Designing a minibinder against 2-C-methyl-D-erythritol 4-phosphate cytidylyltransferase

The starting design was a 71-residue minibinder that lay against its target, 2-C-methyl-D-erythritol 4-phosphate cytidylyltransferase, using an N-terminal loop and its first two helices. All structures here were computed, and the binding outcomes are predictions drawn from those models rather than measurements.

Target sequence: MIKPSAGNRPFAFLITAAGSGTRMGGGMKKEFRNLNGRPILAETLGNFIKTGLFSYGVITCIPGSEDEVRERLTASAVKLDSLSSPLLFCSGGNERQDSVLFGLNFLSDNCPELLDEGIVLIHDGARPWASTRLIDQVAQGALKHAACAPVSPSVDAMKEISTDGIITGHLSRRKTVSVQTPQGFAFNEILAAHKRAAADGRHYIDDTEIFSRYEGDVYTVPGSAANKKITYPEDLEI

Starting binder sequence: MSLEMSGFMADEELAEKFVEAFLKADEADRAELDQLQVEVVQAEKEADDGGDEENVKAARERLEAKIRELQ

Computed backbone of the complex, before any changes:
Amino acid sequence: MIKPSAGNRPFAFLITAAGSGTRMGGGMKKEFRNLNGRPILAETLGNFIKTGLFSYGVITCIPGSEDEVRERLTASAVKLDSLSSPLLFCSGGNERQDSVLFGLNFLSDNCPELLDEGIVLIHDGARPWASTRLIDQVAQGALKHAACAPVSPSVDAMKEISTDGIITGHLSRRKTVSVQTPQGFAFNEILAAHKRAAADGRHYIDDTEIFSRYEGDVYTVPGSAANKKITYPEDLEI
Amino acid sequence: MSLEMSGFMADEELAEKFVEAFLKADEADRAELDQLQVEVVQAEKEADDGGDEENVKAARERLEAKIRELQ
Repeated sequence: MIKPSAGNRPFAFLITAAGSGTRMGGGMKKEFRNLNGRPILAETLGNFIKTGLFSYGVITCIPGSEDEVRERLTASAVKLDSLSSPLLFCSGGNERQDSVLFGLNFLSDNCPELLDEGIVLIHDGARPWASTRLIDQVAQGALKHAACAPVSPSVDAMKEISTDGIITGHLSRRKTVSVQTPQGFAFNEILAAHKRAAADGRHYIDDTEIFSRYEGDVYTVPGSAANKKITYPEDLEI
Repeated sequence: MSLEMSGFMADEELAEKFVEAFLKADEADRAELDQLQVEVVQAEKEADDGGDEENVKAARERLEAKIRELQ
């Protein structure tokens, strides 16, 4: 009998590109604007591929744009040879949370190997500067702890505020961090947590909050000062 | 305006140099630069918790040396 090694656990990525700006009035997706001569999304995807960790992947897209996204990525010459199956493209939803759930379901339906102790890293398509160090450390953290996210120190003091604009609480810098993506999770657990989150009518800030509510603790690794999210055109003028 | 601002290192000038070097670097150098900046942040955190300030100086020097190498 041949038992699988720890290095044979299936890894997938889920990259969101389904309209982080949809609620803000739509328009051309920022992930298709060029960076270094190819789309931002292609740079983001390339970082994951270069790790060699992933056998499966899905990109969540604005509904109806899946073929265009596939064509643009194919033209960008990102080599997908490390994947065990073709890169998947699925429709996103109205909110990031919906898009992640749809991507997780799509992976579950199309990549059943993930149901056998799989790991998924969930990442913003607008973060093209996630290094292979960062992706690897999140992946290893998720393998070890079931949930892992990169964090950074807060720059400014953080406060709680009322709707009337009164400071109601003071947060310790030692206990307060900012969070980035990619965020890594045991596949079955994050999928189950997302299904429960969709049913409870609440809005969650990110996948770490959903995991914490329904499954368990989220561990952390150091983030990166370079791992910025592109939100406005001027973020490309670095 | 960016919704995410980086403020990882106490030395803002070094942080700016790191980001500039990172954005110009190839992937192997990016991974190394990123690891070196993590070492600075970790050393600074440990020093804030009563650790050795010389570790901060050493980590900064390693990052600065790599940045200079890539110029």

In the binder's loop, Ser6 hydrogen-bonded to the backbone of target Ala225, and Phe8 rested against target residues 152–153 and 223–225. Helix 1 presented Phe18, Val19, Phe22 and Leu23 to a largely nonpolar surface formed by the target's Trp129, Ser131, Ala225, Ala226 and Ile238. Helix 2 made more polar contacts, with binder Glu27, Asp34 and Gln37 engaging target Lys50, Ser131, Arg133, Gly223 and Ser224. Each mutant was made from, and compared with, the best design up to that point, called the baseline.

1. Together, p.Phe18Val and p.Gln35Thr were predicted to weaken binding greatly. Binder Phe18, in helix 1, had covered target Ala225 and Ala226, while Gln35, in helix 2, had leaned on target Arg133. The mutant could not be placed reliably on the target. Both replacements are shorter and β-branched, so they may have lost reach or strained their helices, but their effects could not be separated.

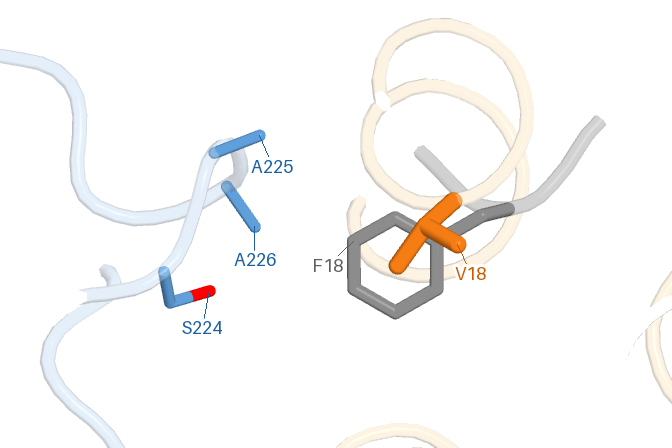
The p.Phe18Val site beside target Ser224, Ala225 and Ala226, with the old side chain gray, the new one orange and target residues blue. Here and below, any dashes link polar atoms that lie close in one sampled model; a bond that most other predictions lack is treated as absent in the text.

2. With p.Gln37Phe, predicted affinity decreased sharply. The amide of binder Gln37, in helix 2, had hydrogen-bonded to the backbone of target Gly223, and the mutant had no dependable bound orientation. Phenylalanine cannot make that bond, and its ring apparently offered too little in return in this design.

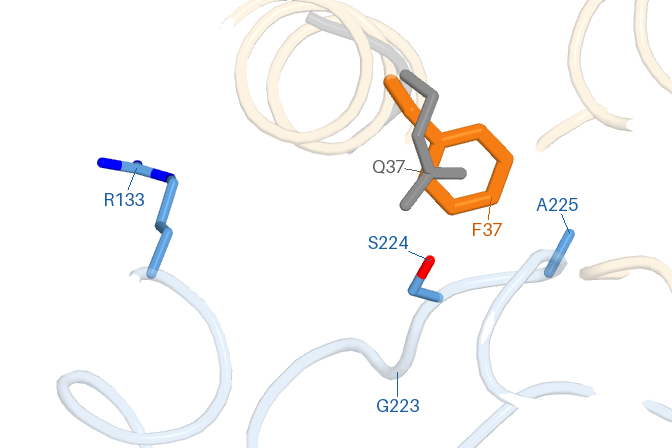
Close-up of p.Gln37Phe with target Arg133, Gly223, Ser224 and Ala225.

3. Combining p.Asp34Glu with p.Gln37Phe gave a much poorer predicted binder. Binder Asp34, about a helical turn from position 37, had hydrogen-bonded to target Ser131 and Ser224 and formed a salt bridge with Arg133. No trustworthy complex emerged. Since Phe37 alone had already done as much, this mutant said little about the glutamate.

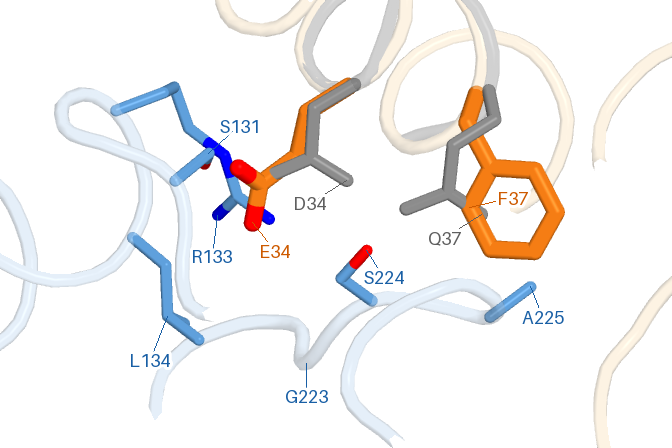
The p.Asp34Glu and p.Gln37Phe mutant laid onto the earlier design's pose, with target Ser131, Arg133, Leu134 and Gly223 to Ala225.

4. On its own, p.Asp34Glu also caused a large decrease in predicted affinity. The binder's placement again became uncertain, although the negative charge was preserved. Glutamate is one methylene longer, which probably prevented its carboxylate from meeting target Ser131, Ser224 and Arg133 all at once, as the aspartate had.

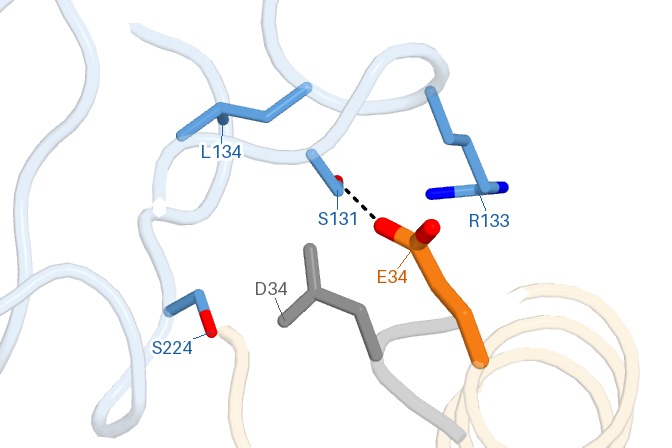
Close-up of p.Asp34Glu with target Ser131, Arg133, Leu134 and Ser224.

5. The pair p.Ala31Tyr and p.Gln37Tyr was predicted to strengthen binding greatly. In helix 2, binder Ala31 had only grazed target Thr132 and Arg133, whereas Tyr31 lay against both. Tyr37 gave up the hydrogen bond to target Gly223 and settled on Ser224 and Ala225. Binder Glu27 traded its salt bridge with target Lys50 for a hydrogen bond to Thr132, Asp34 drew against Arg133, and Phe8 left Gly223.

Tyrosine offers a broad face with a polar tip, which plausibly suits this partly polar surface. The contrast with Phe37 could reflect that hydroxyl, or Tyr31 may have supplied the gain and offset a cost at position 37. Both tyrosines entered the baseline.

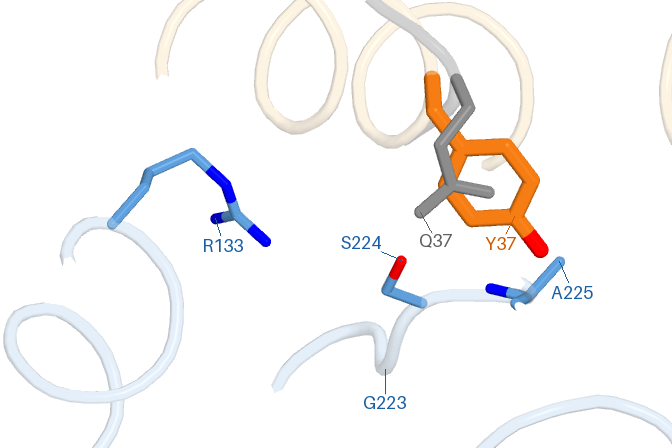
Close-up of p.Gln37Tyr with target Arg133, Gly223, Ser224 and Ala225.

6. The p.Val19Leu mutant was a far poorer predicted binder than this new baseline. Binder Val19, in helix 1, had sat against target Ala225, and with leucine no convincing complex was obtained. Both side chains are hydrophobic, so the likely difficulty was shape, with the longer leucine crowding a closely fitted spot.

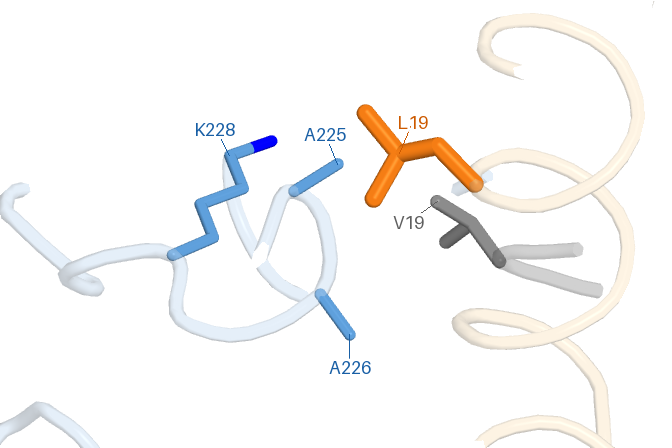
Close-up of p.Val19Leu with target Ala225, Ala226 and Lys228.

7. Predicted affinity increased with p.Leu23Arg. Binder Leu23, in helix 1, had lain against target Trp129, and arginine kept that contact while the binder shifted and its Val38 lost touch with target Arg133. Arginine can lay its aliphatic stem or flat guanidinium group against an indole ring, so it is a reasonable partner for tryptophan. The contacts themselves, however, did not explain the gain. Arg23 was carried forward.

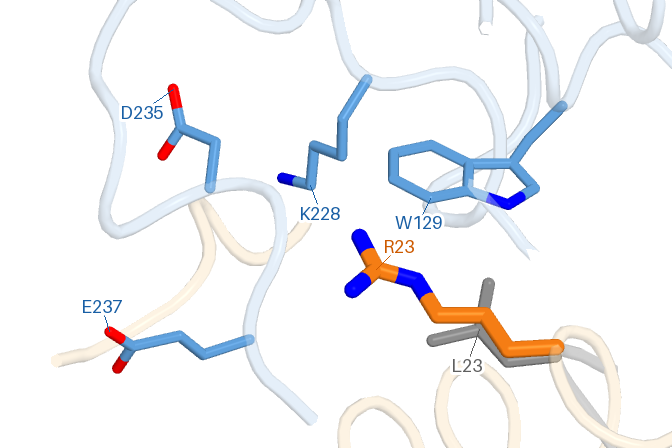
Close-up of p.Leu23Arg with target Trp129, Lys228, Asp235 and Glu237.

8. Introduced into the updated baseline, p.Asp34Glu was predicted to weaken binding severely. This time the complex could be examined. Binder Glu34 kept the salt bridge with target Arg133 and the hydrogen bond to Ser131, but lost the bond to Ser224. The binder moved, lifting Phe18 off target Ala225 and Ala226 and Tyr37 off Ser224. New contacts from binder Phe8 to target Ser152, Gly223 and Ser224 did not compensate. The extra length seemed to preserve the charge pairing at the expense of the surrounding fit.

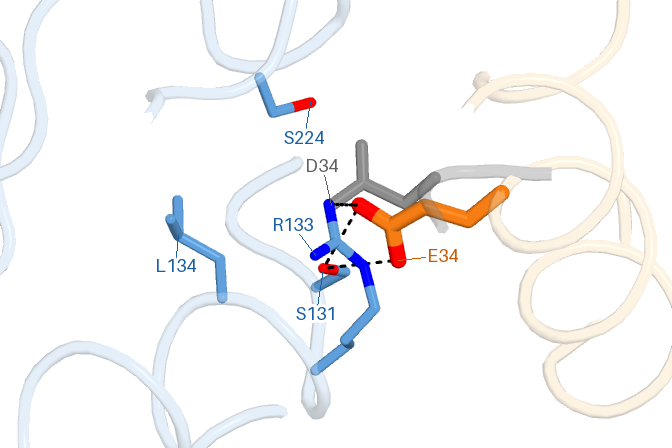
The p.Asp34Glu site among target Ser131, Arg133, Leu134 and Ser224.

9. For p.Phe22Ile with p.Asp34Glu, predicted affinity fell steeply. The ring of binder Phe22, in helix 1, had spanned target Trp129, Ser131 and Ala226, sharing Ser131 with Asp34. The mutant had no well-defined position on the target. Isoleucine might cover that patch less well, but Glu34 alone was enough to account for the result.

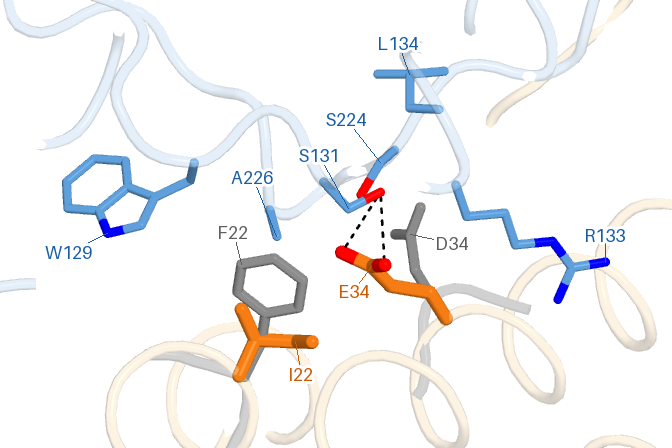
Close-up of p.Asp34Glu and p.Phe22Ile with target Trp129, Ser131, Arg133, Leu134, Ser224 and Ala226.

10. The mutations p.Glu4Gly and p.Phe8Ile left predicted affinity essentially unchanged. Both lay in the binder's N-terminal loop, where neither position held a consistent contact with the target before or after. Phe8 had been part of the starting interface, but by this stage its ring appeared dispensable. The baseline was retained.

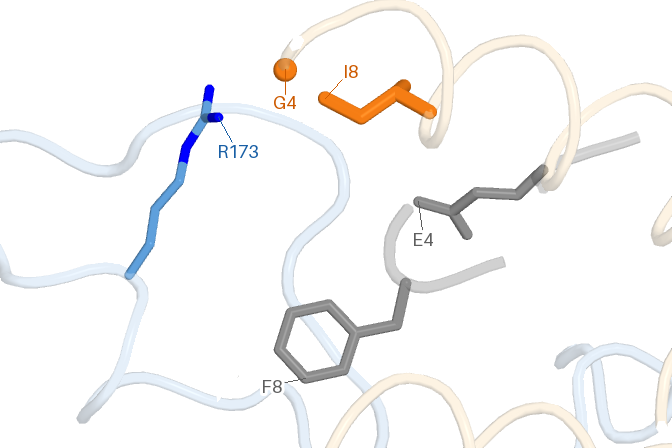
The p.Phe8Ile and p.Glu4Gly sites, with the old binder laid onto the new pose and target Arg173 drawn.

11. A mutant carrying p.Met1His and p.Asp34Asn was a much poorer predicted binder. Its docking was unreliable. Binder Met1, at the tip of the loop, had made no lasting target contact, so suspicion fell on position 34, although the asparagine was not tested alone. It matches aspartate in size but lacks the charge for a salt bridge with target Arg133. Taken with the glutamate mutants, this suggested that both length and charge mattered.

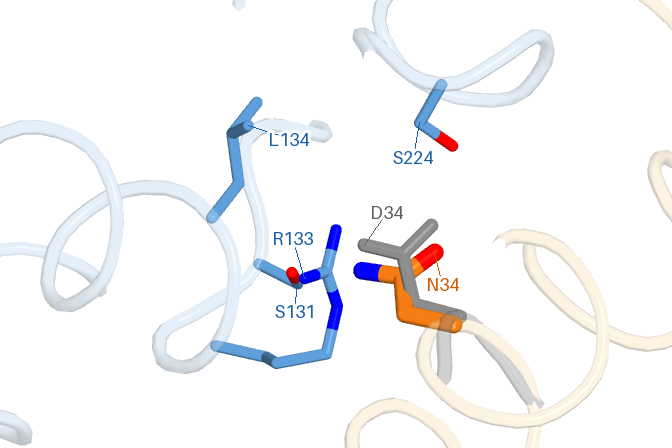
The p.Asp34Asn site, with the mutant laid onto the earlier design's pose beside target Ser131, Arg133, Leu134 and Ser224.

12. The single mutation p.Phe22Val produced a large decrease in predicted affinity. Valine still touched target Ala226 but no longer reached Trp129 or Ser131. The binder shifted, and its Gln42, in helix 2, came away from target Pro222. A small aliphatic side chain apparently could not replace the ring that bridged this patch, which also fitted the earlier mutant containing Ile22.

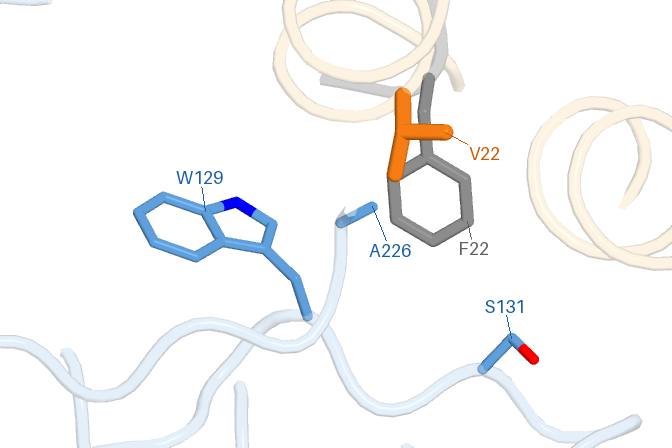
Close-up of p.Phe22Val with target Trp129, Ser131 and Ala226.

13. Predicted binding weakened greatly with p.Phe18Thr and p.Arg30Ser. Binder Phe18 had covered target Ala225 and Ala226, while Arg30, in helix 2, had only brushed target Trp129. No credible bound arrangement was found. As with Val18, the likelier cause was the loss of a broad hydrophobic cover for the alanines, though neither mutant isolated position 18.

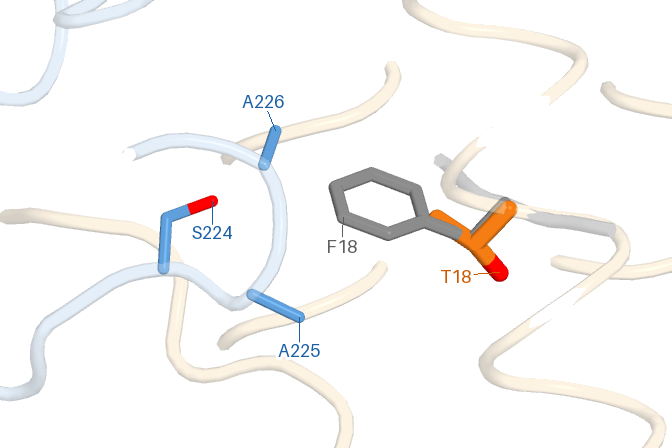
The p.Phe18Thr site, with the mutant laid onto the earlier design's pose beside target Ser224, Ala225 and Ala226.

14. The charge reversal p.Glu20Lys made no appreciable difference to predicted affinity. Binder Glu20, in helix 1, had no persistent target contact, and lysine made only a glancing one with target Ile238. The position probably lay too far toward the rim for its charge to matter, and the mutation was not kept.

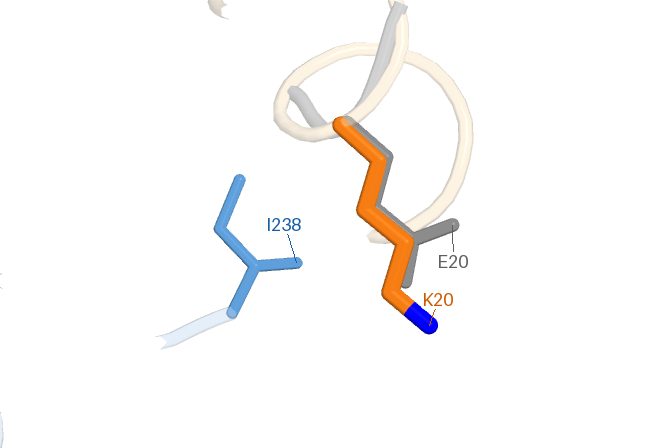
Close-up of p.Glu20Lys with target Ile238.

15. Pairing p.Phe8Ile with p.Ala15Leu gave a better predicted binder. Loop position 8 still made no stable target contact. In helix 1, binder Leu15 just reached target Ala225, which Ala15 had not. Binder Val19 lost its contact with Ala225, and Glu27 gained a hydrogen bond to the backbone of target Thr132. Ile8 had appeared in a neutral mutant before, which hinted at Leu15 or the combination, but such a faint contact explained little. Both mutations were kept.

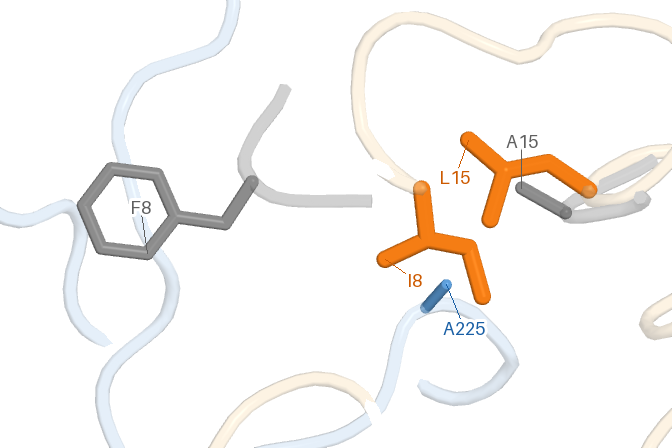
The p.Phe8Ile and p.Ala15Leu sites, with the old binder laid onto the new pose and target Ala225 drawn.

The best design overall therefore carried p.Phe8Ile, p.Ala15Leu, p.Leu23Arg, p.Ala31Tyr and p.Gln37Tyr. It was a far better predicted binder than the start, with a confidently modeled interface.

Final binder sequence: MSLEMSGIMADEELLEKFVEAFRKADEADRYELDQLYVEVVQAEKEADDGGDEENVKAARERLEAKIRELQ

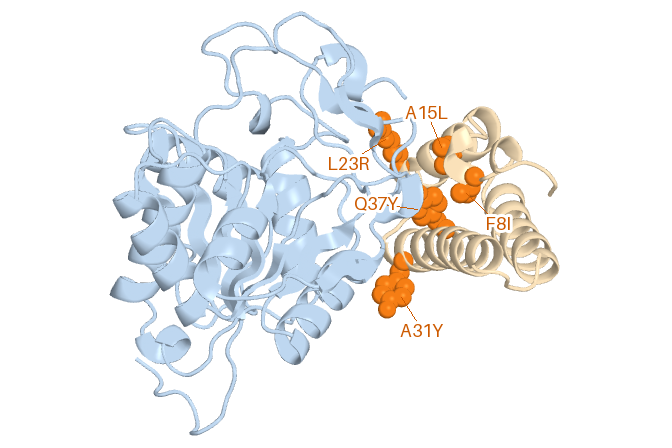
The whole final complex, with the target pale blue, the binder pale orange and side chains that differ from the start as orange spheres.

Against this target, the predictions favored a short, negatively charged side chain at binder position 34, where aspartate joined target Ser131, Ser224 and Arg133. Beside it, they favored aromatic cover from Phe22 over target Trp129, Ser131 and Ala226 and, less certainly, from Phe18 over Ala225 and Ala226. Tyr31 and Tyr37 were favored as a pair, resting on target Thr132–Arg133 and Ser224–Ala225 respectively. Position 19 suited a compact valine, which finished against target Ile238. Position 23 suited arginine against target Trp129 and Ile238, despite the nearby positive charge of Lys228. Leu15 with Ile8 was also favored, for less evident reasons.

Other binder residues completed the final interface without being tested: Glu27 on target Thr132, Met9 and Val41 on Pro153, Val38 and Gln42 on Pro222, and Asp48 and Asp49 at Arg174. The predictions argued against lengthening or, probably, neutralizing Asp34, shrinking the helix 1 aromatics, placing leucine at 19, or introducing phenylalanine alone at 37. Mutations that looked conservative were often the costly ones, so the models favored preserving exact length and shape at the center of the interface.